# Substitutions in a minibinder against a Peptococcus MarR-family regulator

Target, a MarR-family DNA-binding transcriptional regulator from Peptococcus: MTEQDQLALRLFYAVREVNGLMQNRLSETLEAWDLTPQQFSVLTAAQAQEVIRNSDICDLLSLSKGTVSGILNRMVSRDLLAKNQAGGDRRAAGYRLTPAGEELIKTLQAEALSFTTPLSADRTRAELLAALRSLERLAQALS

Starting minibinder, 88 residues: GEEEEERVIISIVLSLLSESFRTFRRNGFDAKKNKKKFARFLFTLLLIAYILIKEIVEEKGKSPEFFERVWRRFLRAFFRRVRRFLRR

This is the structural model for those sequences.
Amino acid sequence: MTEQDQLALRLFYAVREVNGLMQNRLSETLEAWDLTPQQFSVLTAAQAQEVIRNSDICDLLSLSKGTVSGILNRMVSRDLLAKNQAGGDRRAAGYRLTPAGEELIKTLQAEALSFTTPLSADRTRAELLAALRSLERLAQALS
Amino acid sequence: GEEEEERVIISIVLSLLSESFRTFRRNGFDAKKNKKKFARFLFTLLLIAYILIKEIVEEKGKSPEFFERVWRRFLRAFFRRVRRFLRR
């Protein structure tokens, strides 16, 4: 095995390790707020439209109505969502963000902005661009 | 005006994320069989989109209100893309 082949193998493992570390940081952020990725998706759906229904979440996450009902009820019991019975049409009932739910999703999104700090620390703009170009070329080669 | 700028930003970010949906399917993942993995995938994409849109809007010197409009419009477009992806 050539020295270049050895470096390519080390590069492969390094990329996999960095990806794993980034996924761990994302998971730790959700765990710190006692959220699952499914609950995060529900919160963002409720940001996108004022009222969400069980069927909207079923479509979004490809989950059964019973499973989604459990998720939504748990989020209601945590005061992240509230049942929406506004208006005279009970068939338009659904769920909306509470102030606590809105604060939580905004906090998580703001924390996401800090995920890049370790990547940019102690690096010049030129070093970051070079790294980005190298990764883009690798992605192209593996496509 | 501002509505056109909003559309351009949203289009750029959706375009950047579009290959991720193809890669997810090409790797043999079925959203119905890999529900936790699919939820994680959506989570990752939404955080990346948030960061990108925030940076683009700030580079353009736009207001927080402009960002909120772009983000809400992006989310609606993104969820339309997810629904299309799942119908396949």

The site is mostly helical. The binder's helix 2 runs across target L26, L30, P37, F40 and T44 and reaches A112 and L113. Its helix 3 lies against target T44, A45, Q47, A48, L60 and S62.

Every gain, loss or tie described here is a computed estimate, as is every structure, and none is a measurement. Each variant is compared with the baseline, the best design up to that point. Substitutions always refer to the binder.

## R40K

R40K underperforms the starting design in silico. The arginine, in helix 2, hydrogen-bonds to target S27, whereas the lysine rests against target P37 instead. Lysine keeps the charge, so the difference may lie in arginine's longer reach and broader hydrogen-bonding group.

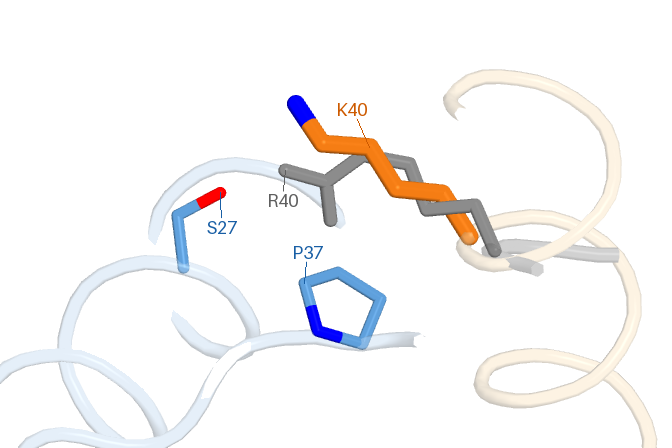
R40K beside target S27 and P37, with the old side chain gray, the new one orange and target residues blue. Each close-up shows one of several predicted models, with close polar atoms joined by dashes; the text counts only contacts that most of the models share.

## K54L

With K54L, the design underperforms by a wide margin. K54, in helix 2, lies against target L113, and with leucine the complex cannot be modelled reliably. Lysine may suit the spot because its carbon chain can cover L113 while its charged tip stays in water.

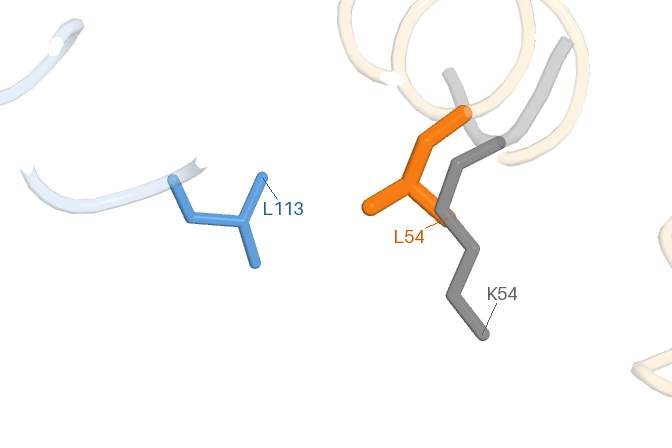
Position 54 with K54L, near target L113.

## A31P

A31P outperforms the baseline in silico and is carried forward. This loop alanine has no persistent target contact, and the proline only grazes target S62. Further along, binder F38 gains contact with target L61. Proline restricts the backbone, which may help position the start of helix 2.

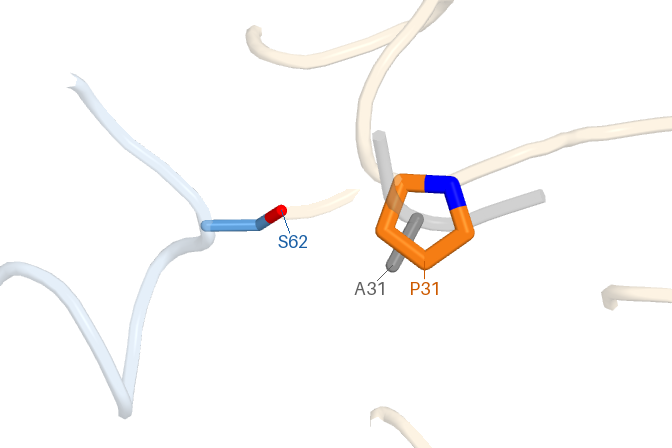
The loop substitution A31P and target S62.

## I51S

I51S underperforms severely. I51, in helix 2, sits against target A112 and L113, and the serine variant has no dependable placement. A small polar side chain probably leaves this nonpolar patch uncovered.

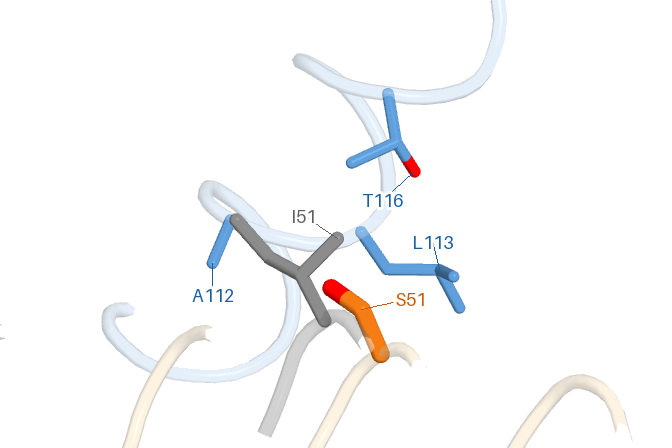
I51S with target A112, L113 and T116.

## K35L

The K35L variant falls far below the baseline. K35, early in helix 2, leans on target L63, but with leucine the predicted arrangement becomes uncertain. A hydrophobic neighbor evidently does not guarantee that a hydrophobic replacement fits; lysine's length or charge may matter.

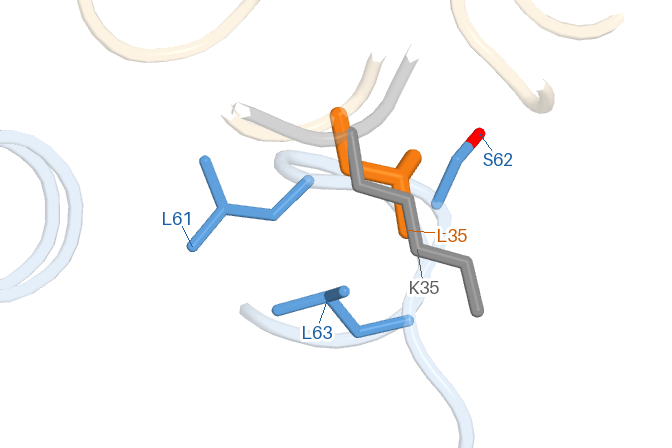
K35L alongside target L61, S62 and L63.

## R40L

R40L underperforms in silico. Like lysine, leucine trades the hydrogen bond to target S27 for contact with target P37. Binder F38, F43 and L47 also lose their contacts with target L61, P37 and F40, respectively. Both replacements point to a preference for arginine's length and polar head.

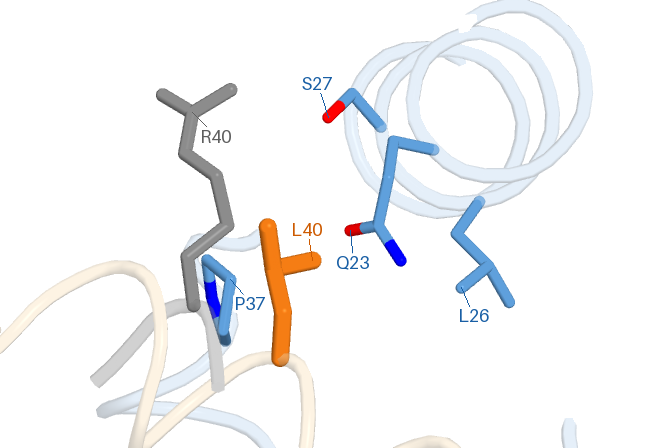
R40L among target Q23, L26, S27 and P37.

## L46I

L46I performs on a par with the baseline and is not retained. Either side chain at this helix 2 position nestles against target F40 and T44, which suggests that similar size and hydrophobicity suffice. Binder F38 loses target L61 and binder F43 loses target P37, at no evident cost.

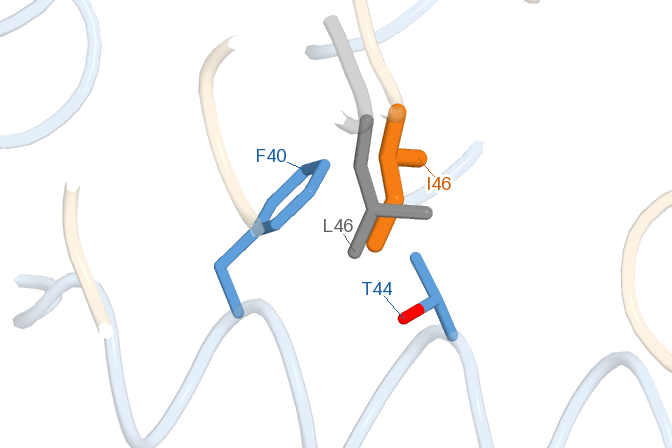
L46I facing target F40 and T44.

## F38M and F43R

Together, F38M and F43R underperform heavily. In baseline helix 2, F38 meets target L61 and F43 fills a nonpolar patch formed by target L26, L30, P37 and F40. The variant yields no trustworthy complex. Burying arginine there would plausibly be costly, but this pair cannot separate the two effects.

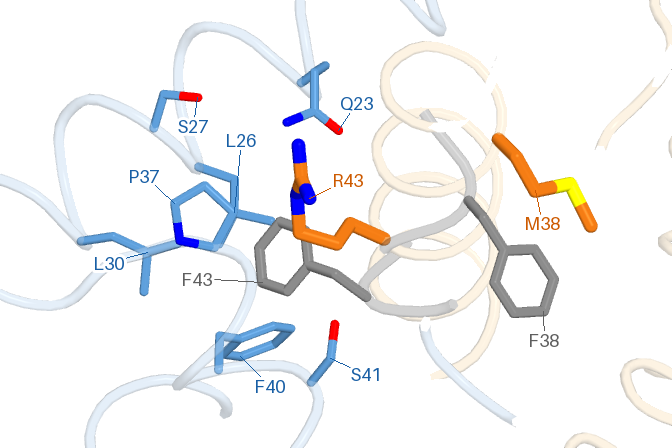
F43R and F38M, with target residues including L26, L30, P37 and F40.

## L46Y

L46Y underperforms the baseline. Tyrosine keeps leucine's contacts with target F40 and T44 and adds hydrogen bonds to target Q47 and Q109. However, binder F38, F43 and L47 lose touch with target L61, P37 and F40, respectively. The larger ring may disturb the surrounding fit more than its new bonds repay.

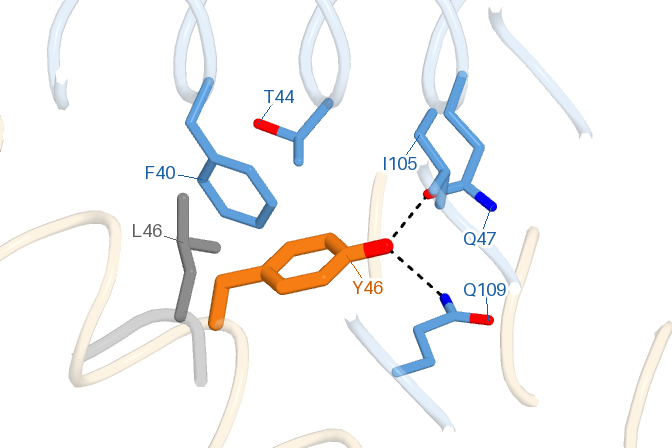
L46Y amid target F40, T44, Q47, I105 and Q109.

## L42F

A large drop in silico follows L42F. L42, in helix 2, only brushes target S41, L60 and L61, and phenylalanine leaves the binder without a well-defined position. Light contact need not mean spare room: the ring may crowd the target or the binder's own helices.

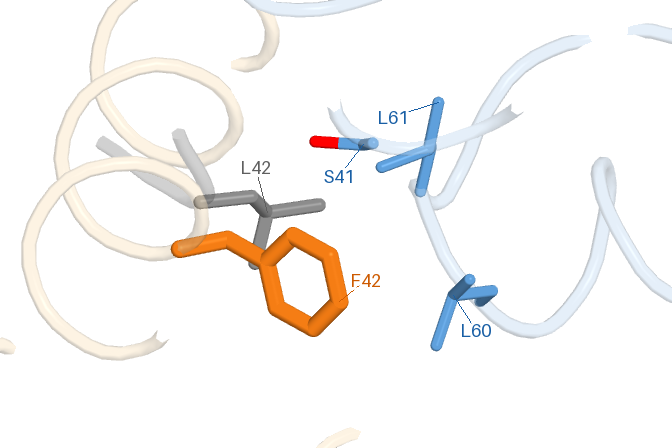
L42F near target S41, L60 and L61.

## L46K

L46K underperforms markedly. Lysine still reaches target F40 and T44 and forms hydrogen bonds to target S41 and T44. It loses the same F38 and F43 contacts as the neutral L46I, so those losses hardly explain the drop. The likelier cause is a partly buried charge, poorly compensated by hydroxyl groups.

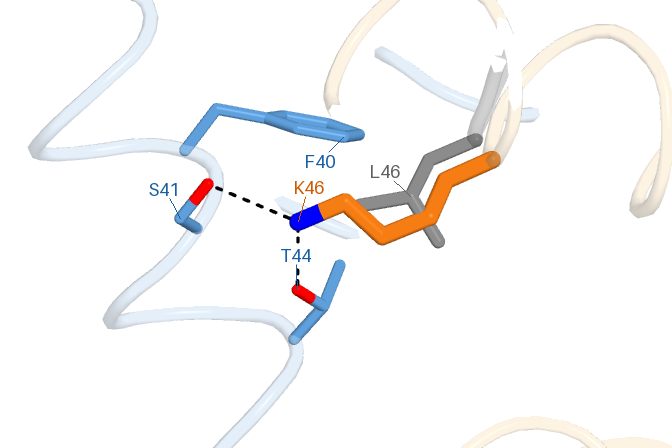
L46K with target F40, S41 and T44.

## K35I

K35I also underperforms by a long way. Where lysine lies along target L63, isoleucine gives no reliable model of the complex. Together with K35L, this suggests that a shorter, branched, uncharged side chain cannot stand in for a flexible lysine beside this target loop.

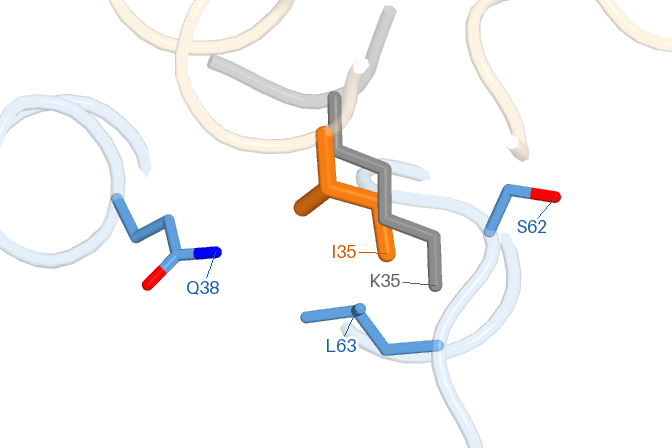
K35I next to target Q38, S62 and L63.

## Y50H and F79R

The combination of Y50H and F79R strongly underperforms. Y50, in helix 2, contacts target Q109 and L113, while F79, in helix 3, covers target T44, A45, A48 and L60. The variant cannot be placed with confidence. Both substitutions make a contact residue more polar, and either or both could be responsible.

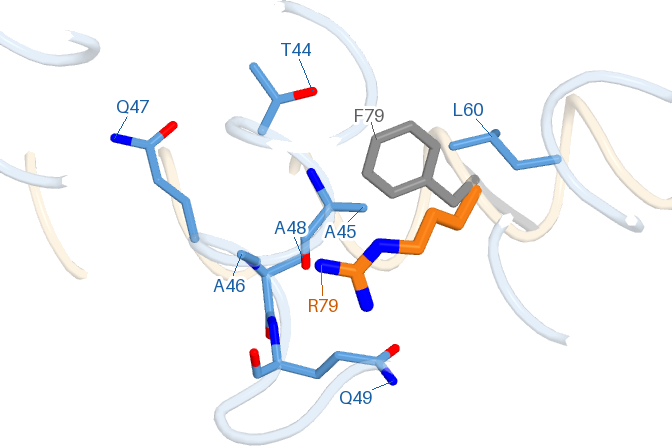
F79R, overlaid on the earlier design's pose, with target residues including T44, A45, A48 and L60.

## F38M

On its own, F38M underperforms drastically. F38 touches target L61, and with methionine no clear binding arrangement emerges. That contact was dispensable in L46I, so the ring may matter more for supporting the binder's own structure. This substitution alone could account for the earlier result with F43R, leaving the effect of F43R unknown.

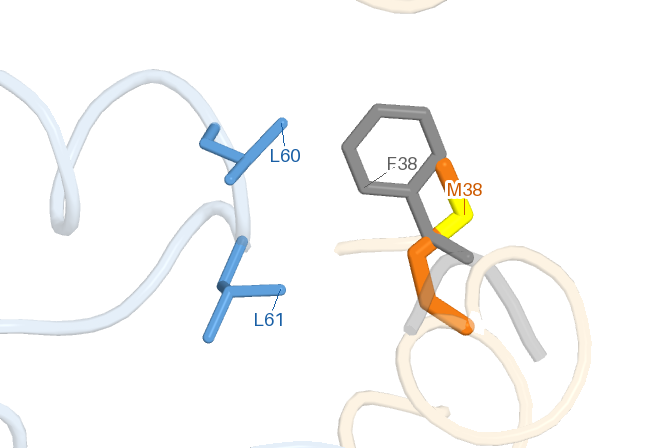
F38M beside target L60 and L61.

## I51V

I51V lands far behind the baseline in silico. Valine is just one carbon smaller than the isoleucine lying on target A112 and L113, yet the predicted complex becomes unreliable. As serine also fares badly, the position seems to need isoleucine's bulk as well as its nonpolar character.

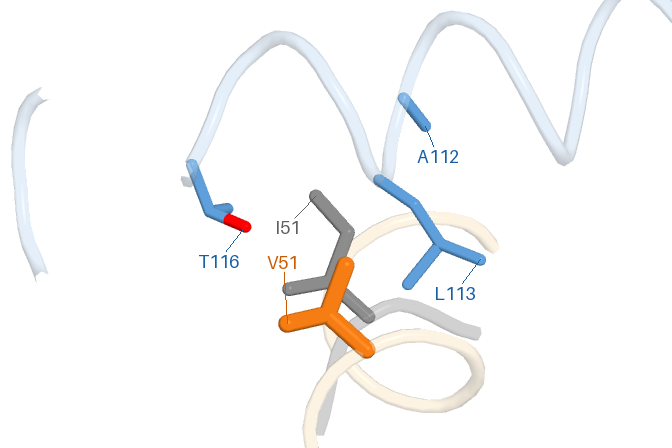
I51V opposite target A112, L113 and T116.

## F79L

F79L underperforms sharply. The phenylalanine spans target T44, A45, A48 and L60, whereas the leucine variant settles into no credible complex. The small target side chains probably offer a shallow surface that a broad, flat ring covers better than leucine does.

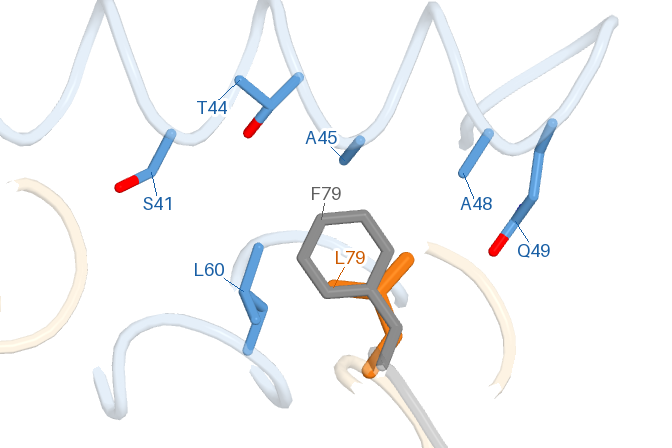
F79L with target residues including T44, A45, A48 and L60.

## L47T

L47T outperforms in silico and becomes the new baseline. Leucine at this helix 2 position contacts target F40 and A112, while threonine meets target L26 instead. Binder I51 gains target F115, and binder F43 gives up target P37. The smaller side chain may let the helix settle differently, bringing I51 further onto its hydrophobic patch.

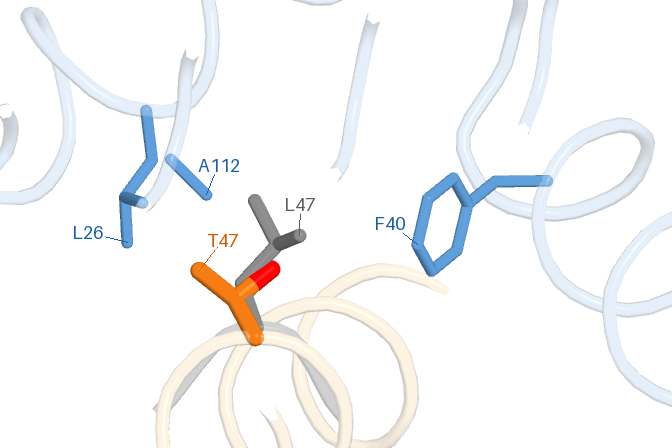
L47T among target L26, F40 and A112.

## L46I and L86K

Combined, L46I and L86K outperform the baseline, and both are kept. I46 preserves leucine's contacts with target F40 and T44. Near the end of helix 3, L86 rests on target L60 and S62, whereas K86 hydrogen-bonds to S62 and to the backbone of target D59 and L60.

An amino group suits the exposed carbonyls where a target helix ends. This makes L86K the likelier contributor, but it is never tested alone, and the neutral result for L46I comes from an earlier baseline.

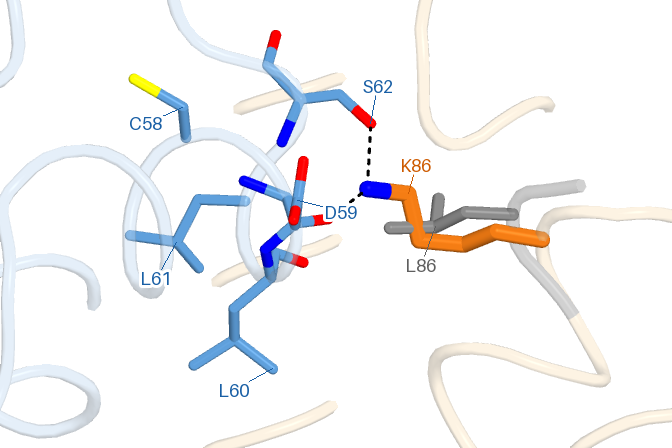
L86K beside the target stretch from C58 to S62.

## S11R and F29L

S11R with F29L makes no appreciable difference in silico, and neither is adopted. Position 11 lies in helix 1 and position 29 in a loop. Neither has lasting contact with the target before or after substitution, which fits the unchanged outcome.

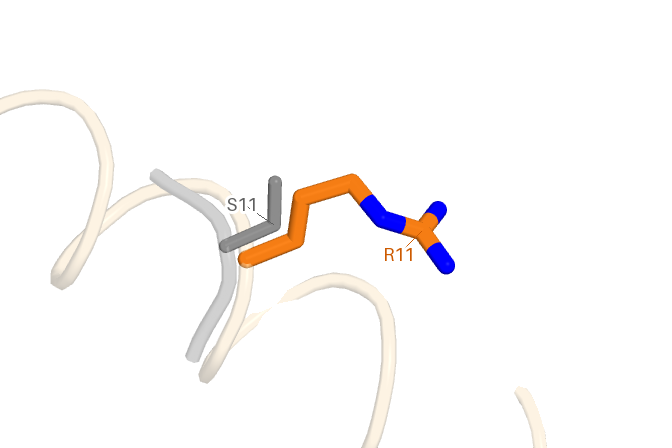
S11R, with no target residue close enough to be drawn.

## The resulting design

The best design carries A31P, L46I, L47T and L86K: GEEEEERVIISIVLSLLSESFRTFRRNGFDPKKNKKKFARFLFTLITIAYILIKEIVEEKGKSPEFFERVWRRFLRAFFRRVRRFKRR

It far outperforms the starting design in silico, and its interface is predicted with confidence. Some unchanged residues also have different contacts from those at the start. Binder K35 adds a hydrogen bond to the backbone of target S62, and binder R72 forms a salt bridge with target E102. Binder R40 now rests on target P37 without its bond to S27, so that bond may not fully explain the earlier preference for arginine.

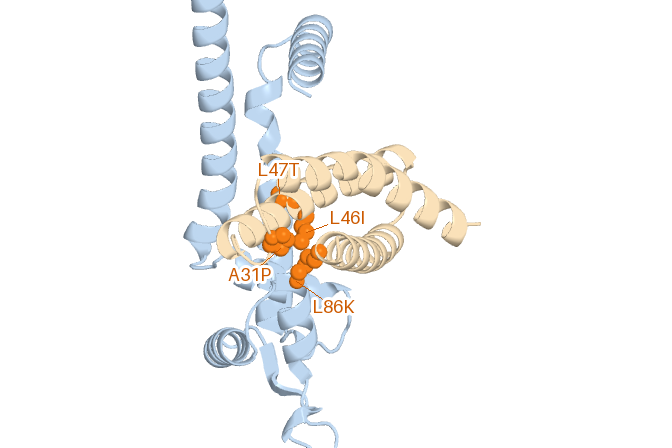
The whole final complex, with the target pale blue, the binder pale orange and side chains that differ from the start as orange spheres.

## What this target wants from a binder

The predictions favor a closely fitted nonpolar center on helices 2 and 3. On the binder, that means isoleucine at 51 against target A112, L113 and F115, phenylalanine at 79 over target T44, A45, A48 and L60, and leucine or isoleucine at 46 against target F40 and T44. Threonine is preferred to leucine at 47. Binder F43 and Y50 also carry the modelled interface, although neither is tested alone.

Around this center, the predictions favor long, positively charged side chains on the binder: K35 beside target L63, R40, K54 beside target L113, and probably K86 at the backbone of target D59 and L60. They also favor proline at binder position 31 and keeping F38 and L42.

The computed results argue against shrinking I51 or F79, enlarging L42, placing tyrosine or lysine at 46, and replacing K35 or K54 with branched hydrophobic residues. Extra hydrogen bonds bring no predicted benefit at 46, where size and nonpolar character appear to count for more.